The starting design is a 66-residue minibinder that lays its fourth strand alongside a strand of the probable chemoreceptor glutamine deamidase CheD from Phycisphaerae. Every structure and binding verdict here comes from computation, not experiment.

Target: MLSTSRNITVQVSDARVSRDPDSVLVTYSLGSCIAATFYDPAIRIGGMIHYQLPSSTMDPARAAREPLMFADTGMKLLLDHMVSAGADRRRIIAKLAGGAAMDNGPKGFEIGNRNFLAARKLLWQFGIMIKGQEVGGNVPRNMYLTIADGTVTIKANGIEKTI

Starting binder: MLVFKFEFKGKELTAVLTDDGAAPVYDENGRFIFIDLKHFRLPSDSEEDKKKVKEEVIEDVKKMLQ

Binder Ile33, Ile35 and Leu37 make backbone hydrogen bonds with target Arg19, Val17 and Ala15. On one face of this pairing, binder Ile35 and Leu37 reach the target helix carrying His81. On the other, binder Asp36, Asp60 and Met64 gather around target Arg16.

The first trial is Ile33Leu/Leu37Val. Binder Ile33 pairs with target Arg19, while Leu37, just past the strand, lies against target Ala15, Arg16, Leu77, Leu78 and His81. The pair is disfavored by the calculation, and no reliable pose emerges. Valine may be too short to reach the helix, though either mutation could be responsible.

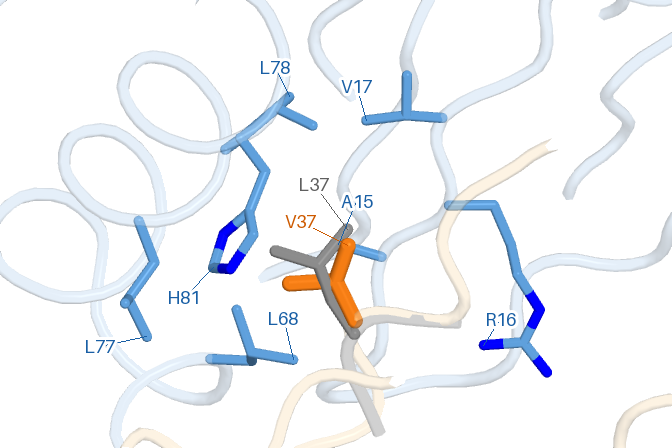
Leu37Val near target Ala15, Leu77, Leu78 and His81, with the old side chain gray, the new one orange and target residues blue. Each close-up shows one of several predicted models, with close polar atoms joined by dashes; the discussion ignores those that don't recur across predictions.

Lys38Asn changes a binder loop residue that only grazes target Asp14, Ala15, Arg16 and Leu68. The variant is predicted to bind much more weakly and cannot be placed with confidence. Such faint contacts do not explain the size of the loss.

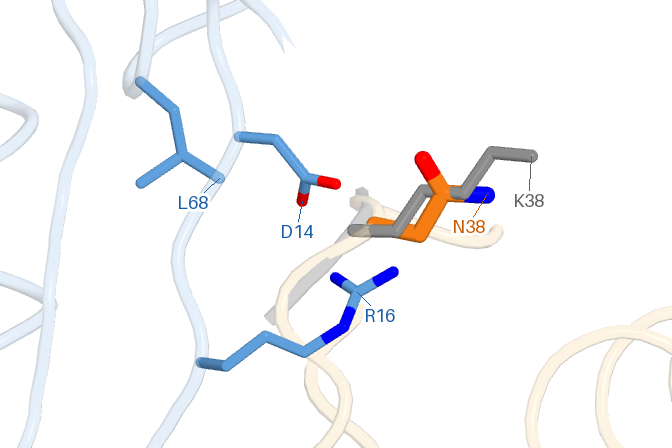
Lys38Asn laid onto the earlier pose, with target Asp14, Arg16 and Leu68.

Ile33Thr returns to the binder residue paired with target Arg19. Predicted binding is essentially unchanged, and the starting design remains the current lead. Threonine keeps the backbone hydrogen bond, and binder Met64 picks up target Ile8. This position seems to work mainly through its main chain.

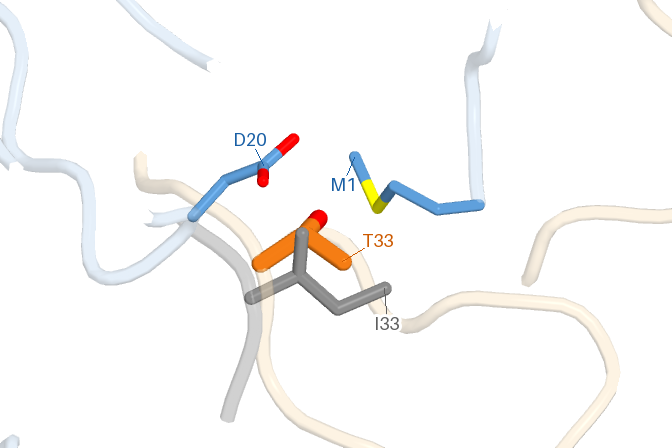
Ile33Thr with target Met1 and Asp20.

In Ala22Gly/Phe34Tyr, the binder residues at stake are Ala22, which touches target His81 from the third strand, and Phe34, which rests on target Ser18. The calculation is indifferent, so neither mutation is kept. Gly22 has no steady contact, while Tyr34 lies against target Ile8 and Arg16 and hydrogen bonds to the latter. Gains and losses may cancel.

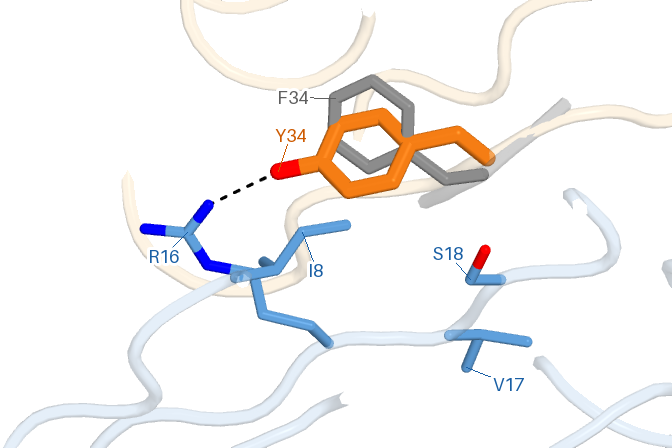
Phe34Tyr with target Ile8, Arg16, Val17 and Ser18.

Phe34Val replaces the same ring over target Ser18 with a small branched side chain. It is predicted to stabilize the complex and becomes the current lead. Valine still touches Ser18, and binder Met64 now packs against target Ile8 and makes a backbone hydrogen bond to target Arg6. Valine suits a strand, and its smaller bulk may let the binder's helix settle closer.

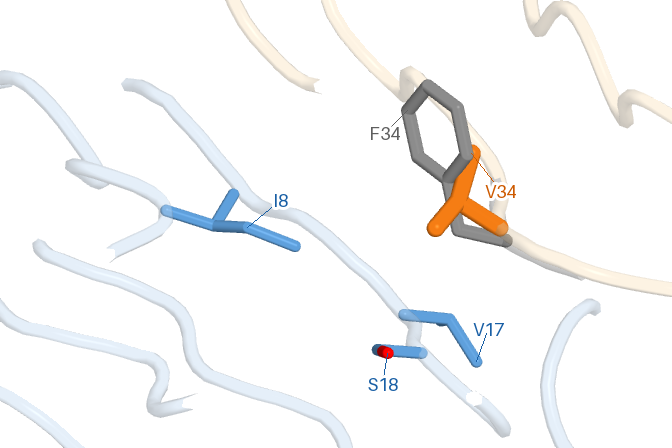
Phe34Val with target Ile8, Val17 and Ser18.

Next comes Lys38His/Met64Tyr. Binder Lys38 brushes target Asp14, Arg16 and Leu68, and Met64 meets target Arg6, Ile8 and Arg16. The calculation strongly disfavors the pair and finds no convincing pose. A rigid ring may fit poorly where flexible methionine lay, but Lys38 has already proved sensitive on its own.

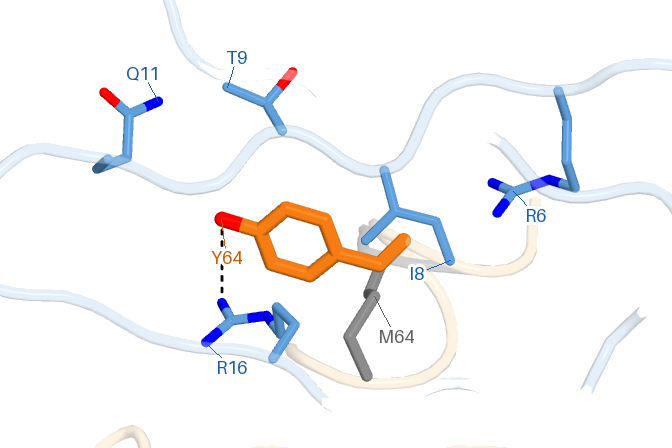
Met64Tyr with target Arg6, Ile8 and Arg16.

His39Phe alters a binder loop residue that packs against target Pro67 and hydrogen bonds to the backbone of target Ala64. This is predicted to destabilize the complex severely, leaving the docking uncertain. Phenylalanine offers a ring but no polar atoms, so the hydrogen bond probably matters.

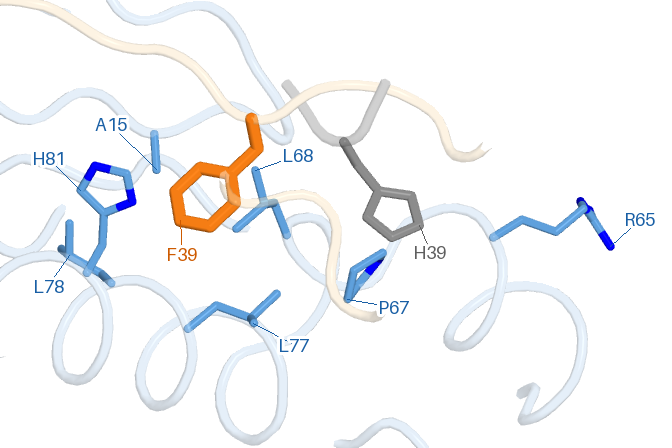
His39Phe with target Arg65, Pro67 and Leu68.

Val34Thr/His39Gln changes the binder's contact with target Ser18 together with the histidine beside target Ala64 and Pro67. Much weaker binding is predicted, with no dependable pose. Glutamine can hydrogen bond but has no ring to set against proline, which could account for this, although the threonine may contribute.

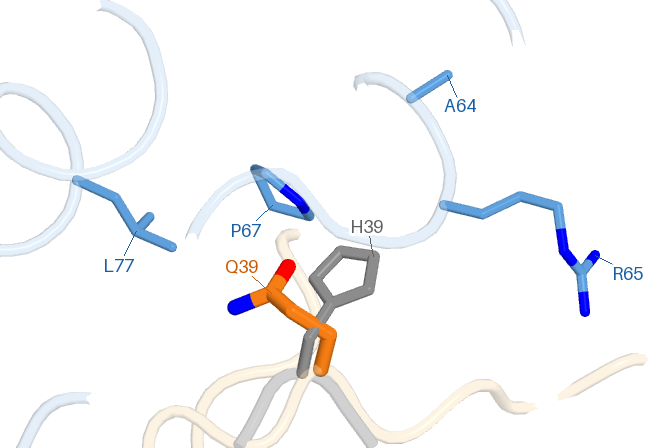
His39Gln with target Ala64, Arg65 and Pro67.

Arg41Met/Leu65Glu involves the fringe of the interface, where binder Arg41 skims target Arg65 and binder Leu65 skims target Arg6. The pair is heavily disfavored by the calculation, and the binder's position is unresolved. The contacts offer little explanation.

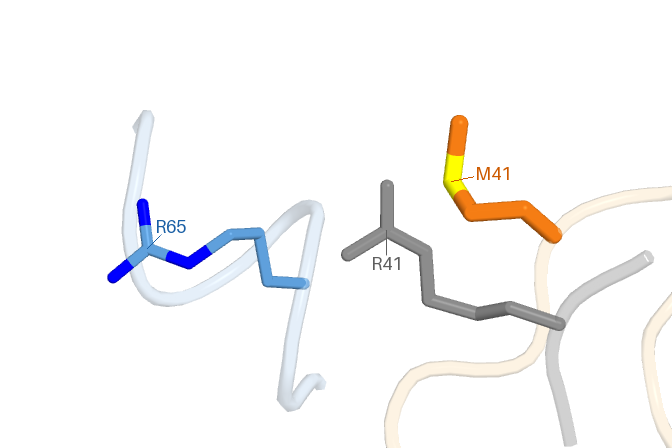
Arg41Met laid onto the earlier pose, with target Arg65.

Asp20Ser shortens a binder loop residue that touches target Leu77 and hydrogen bonds to target His81. The variant is predicted to bind far more weakly, and no pose is trustworthy. Serine probably lacks the reach and charge that make aspartate a good partner for the histidine.

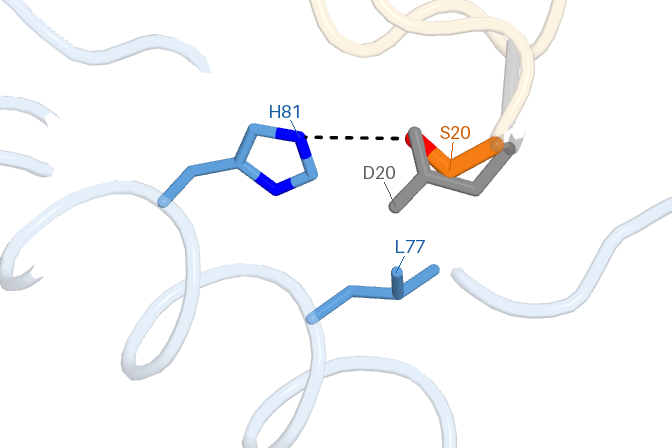
Asp20Ser with target Leu77 and His81.

Ala22Gly/Leu37Val trims binder residues that both touch target His81, with Leu37 also covering target Ala15 and Leu78. A large destabilization is predicted, without a settled pose. Ala22Gly was tolerated in an earlier pairing, whereas both variants with Val37 lose ground, so suspicion falls on shortening the leucine.

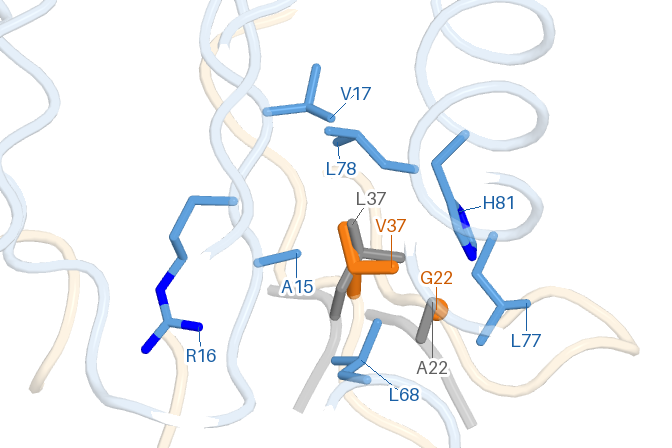
Leu37Val and Ala22Gly with target Ala15, Leu78 and His81.

Leu37Asp/Leu65Met changes that same leucine and the binder helix residue that lightly touches target Arg6. The calculation disfavors this by a wide margin and cannot dock it reliably. A carboxylate would be costly to bury beside target Ala15 and Leu78, making Asp37 the likelier cause.

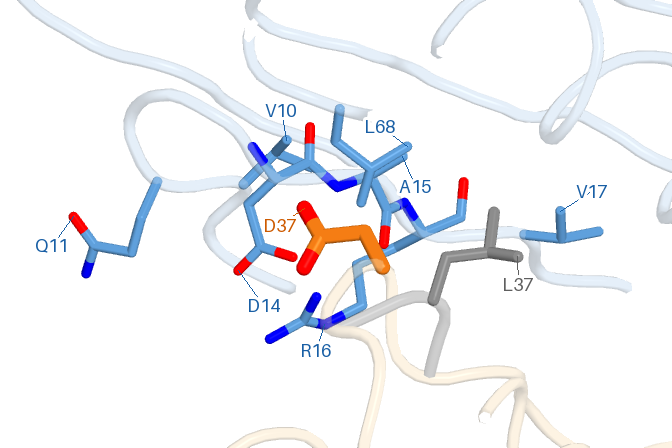
Leu37Asp laid onto the earlier pose, with target Asp14, Ala15, Arg16 and Leu68.

Asp36Glu/Leu37Tyr pairs another replacement of the leucine with one at binder Asp36, which forms a salt bridge with target Arg16 but sits close to the like charge of target Asp14. The complex is predicted to be much less stable, and its geometry is uncertain. Tyrosine may overfill the leucine's site, while glutamate retains the negative charge.

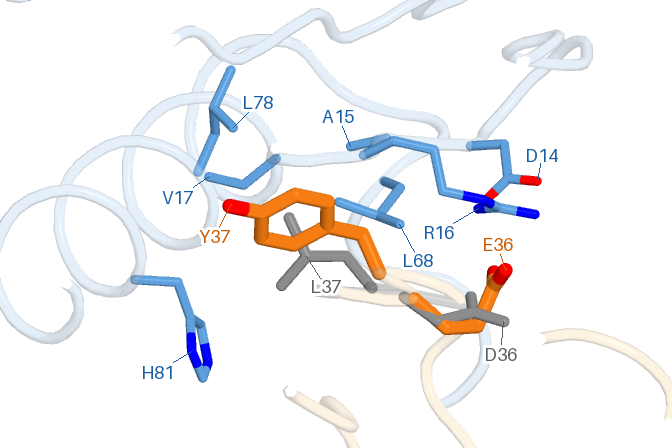
Leu37Tyr and Asp36Glu with target Asp14, Ala15, Arg16, Leu78 and His81.

Arg31Lys swaps one positive side chain for another in a binder loop near target Arg19, itself positive. Binding is predicted to weaken. The binder adopts a different pose, with Lys31 against target Arg16, and the contacts do not show why so mild a change should move it.

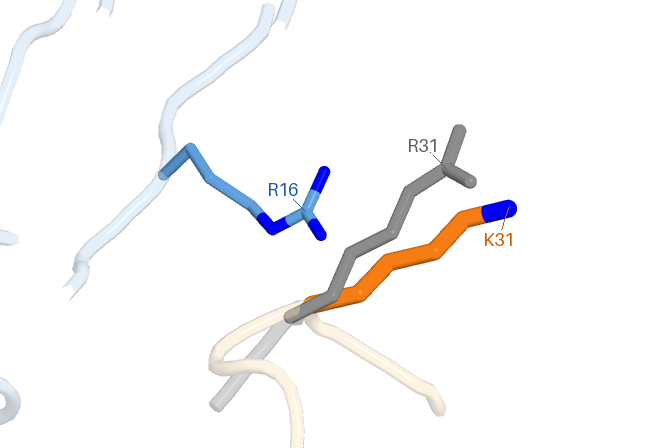
Arg31Lys with target Arg16, the old binder laid onto the new pose.

In Phe32Tyr/Ile35Val, binder Phe32 starts out against target Val17, Arg19, Ile45 and Ala85, and Ile35 against target Val17 and His81. The pair is strongly disfavored by the calculation, which yields no credible pose. The added hydroxyl may sit badly in this largely nonpolar patch, but the mutations are not tested separately.

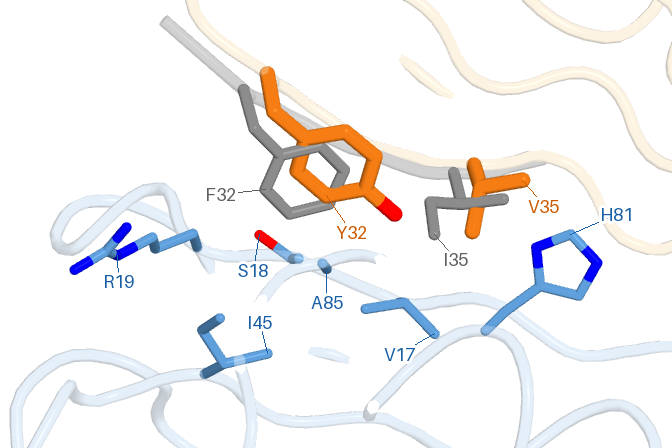
Phe32Tyr and Ile35Val with target Val17, Arg19, Ile45, His81 and Ala85.

Ile35Val/Asp36Ser shortens the same isoleucine and removes the binder's charge between target Asp14 and Arg16. This variant is predicted to bind much more tightly, and both mutations enter the current lead. Val35 holds target Val17 but lets go of His81. Ser36 hydrogen bonds to and packs against target Arg16, while binder Leu37 gains target Leu68 and Phe32 loses target Ile45. Relief of the repulsion from Asp14 is a plausible reason, though the credit belongs to the pair. Valine's acceptance here also points toward Tyr32 as the previous trial's problem.

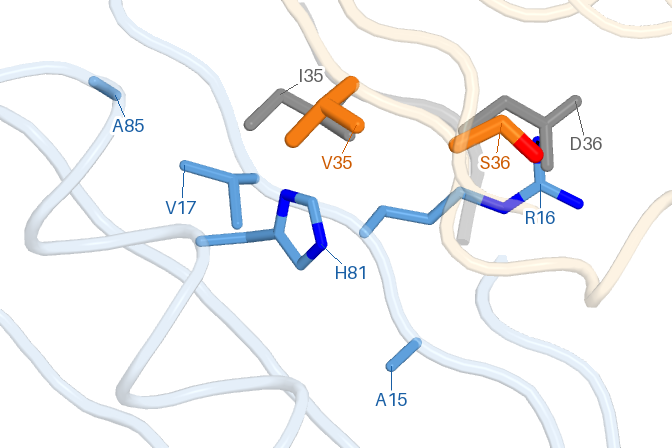
Ile35Val and Asp36Ser with target Ala15, Arg16, Val17 and His81.

Ala23Val/His39Phe combines a binder strand position that has no steady target contact with the histidine now touching target Ala64, Arg65 and Pro67. Predicted binding is far weaker, and no clear pose is found. His39Phe did the same alone, so it is probably sufficient here.

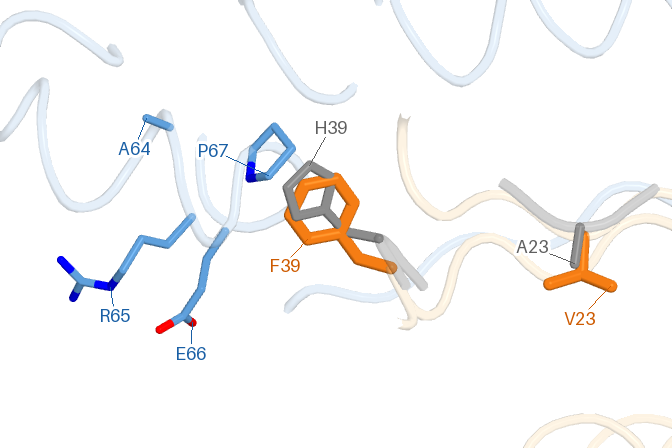
His39Phe and Ala23Val with target Ala64, Arg65, Glu66 and Pro67.

Ala23Val/Val35Met joins the same third-strand mutation to one at binder Val35, which pairs with and packs against target Val17. The calculation favors it, and it becomes the current lead. Met35 keeps Val17 and reaches target His81 again, although binder Asp20 loses target Leu77 and Leu37 loses target Leu68. The longer side chain may bridge the target's strand and helix better. Val23 makes no steady contact, but could help by firming up the binder's sheet.

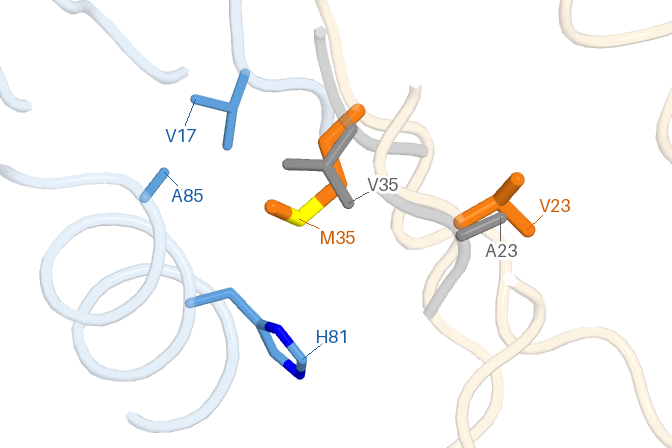
Val35Met and Ala23Val with target Val17, His81 and Ala85.

Ile33Val/Asp60Tyr changes the binder residue paired with target Arg19 and the helix residue that forms a salt bridge with target Arg16. It is predicted to destabilize the complex greatly. Val33 keeps its backbone bond, and Tyr60 packs against and hydrogen bonds to Arg16. Binder Leu37 gains target Leu68 and Leu77, but Ala22 leaves target His81 and Met35 stops packing on target Val17. Since position 33 tolerated threonine, losing the salt bridge is the more likely cause.

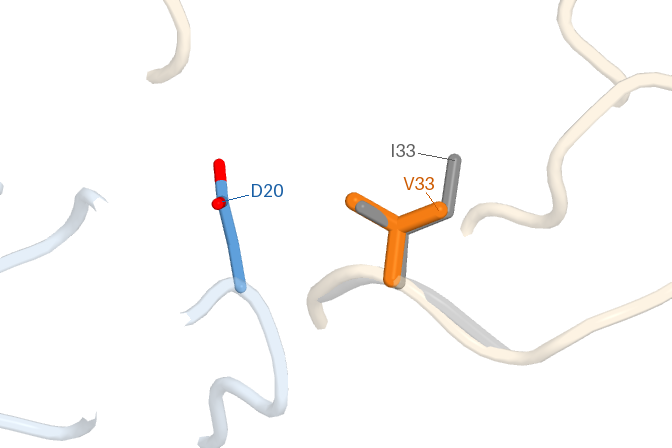
Ile33Val with target Asp20.

The best design overall carries Ala23Val/Phe34Val/Ile35Met/Asp36Ser. It has a confidently modelled interface and is predicted to bind much more tightly than the start.

Final binder: MLVFKFEFKGKELTAVLTDDGAVPVYDENGRFIVMSLKHFRLPSDSEEDKKKVKEEVIEDVKKMLQ

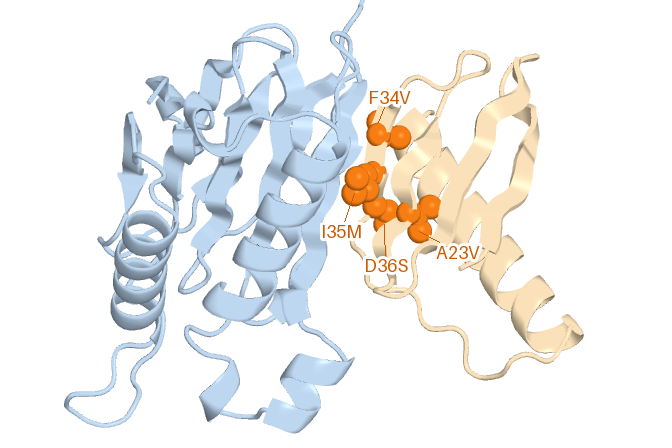
The final complex, with the target pale blue, the binder pale orange and side chains that differ from the start as orange spheres.

For this target, the predictions favor a binder strand whose positions 33, 35 and 37 pair with the backbone of target Arg19, Val17 and Ala15. On the face toward the target's helix, they favor nonpolar side chains: phenylalanine at 32, methionine at 35 alongside Val23, and leucine at 37. Binder Asp20 supplies a hydrogen bond to target His81, and His39 a polar ring beside target Pro67. On the other face, they favor compact valine at 34, neutral serine at 36 near target Asp14, aspartate at 60 to meet target Arg16, and methionine at 64 against target Ile8.

The clearest things to avoid, each tested alone, are Asp20Ser, Lys38Asn and His39Phe, with Arg31Lys a smaller predicted loss. Paired mutations also argue against shorter, charged or aromatic replacements for Leu37, and against tyrosine at binder positions 32, 60 or 64.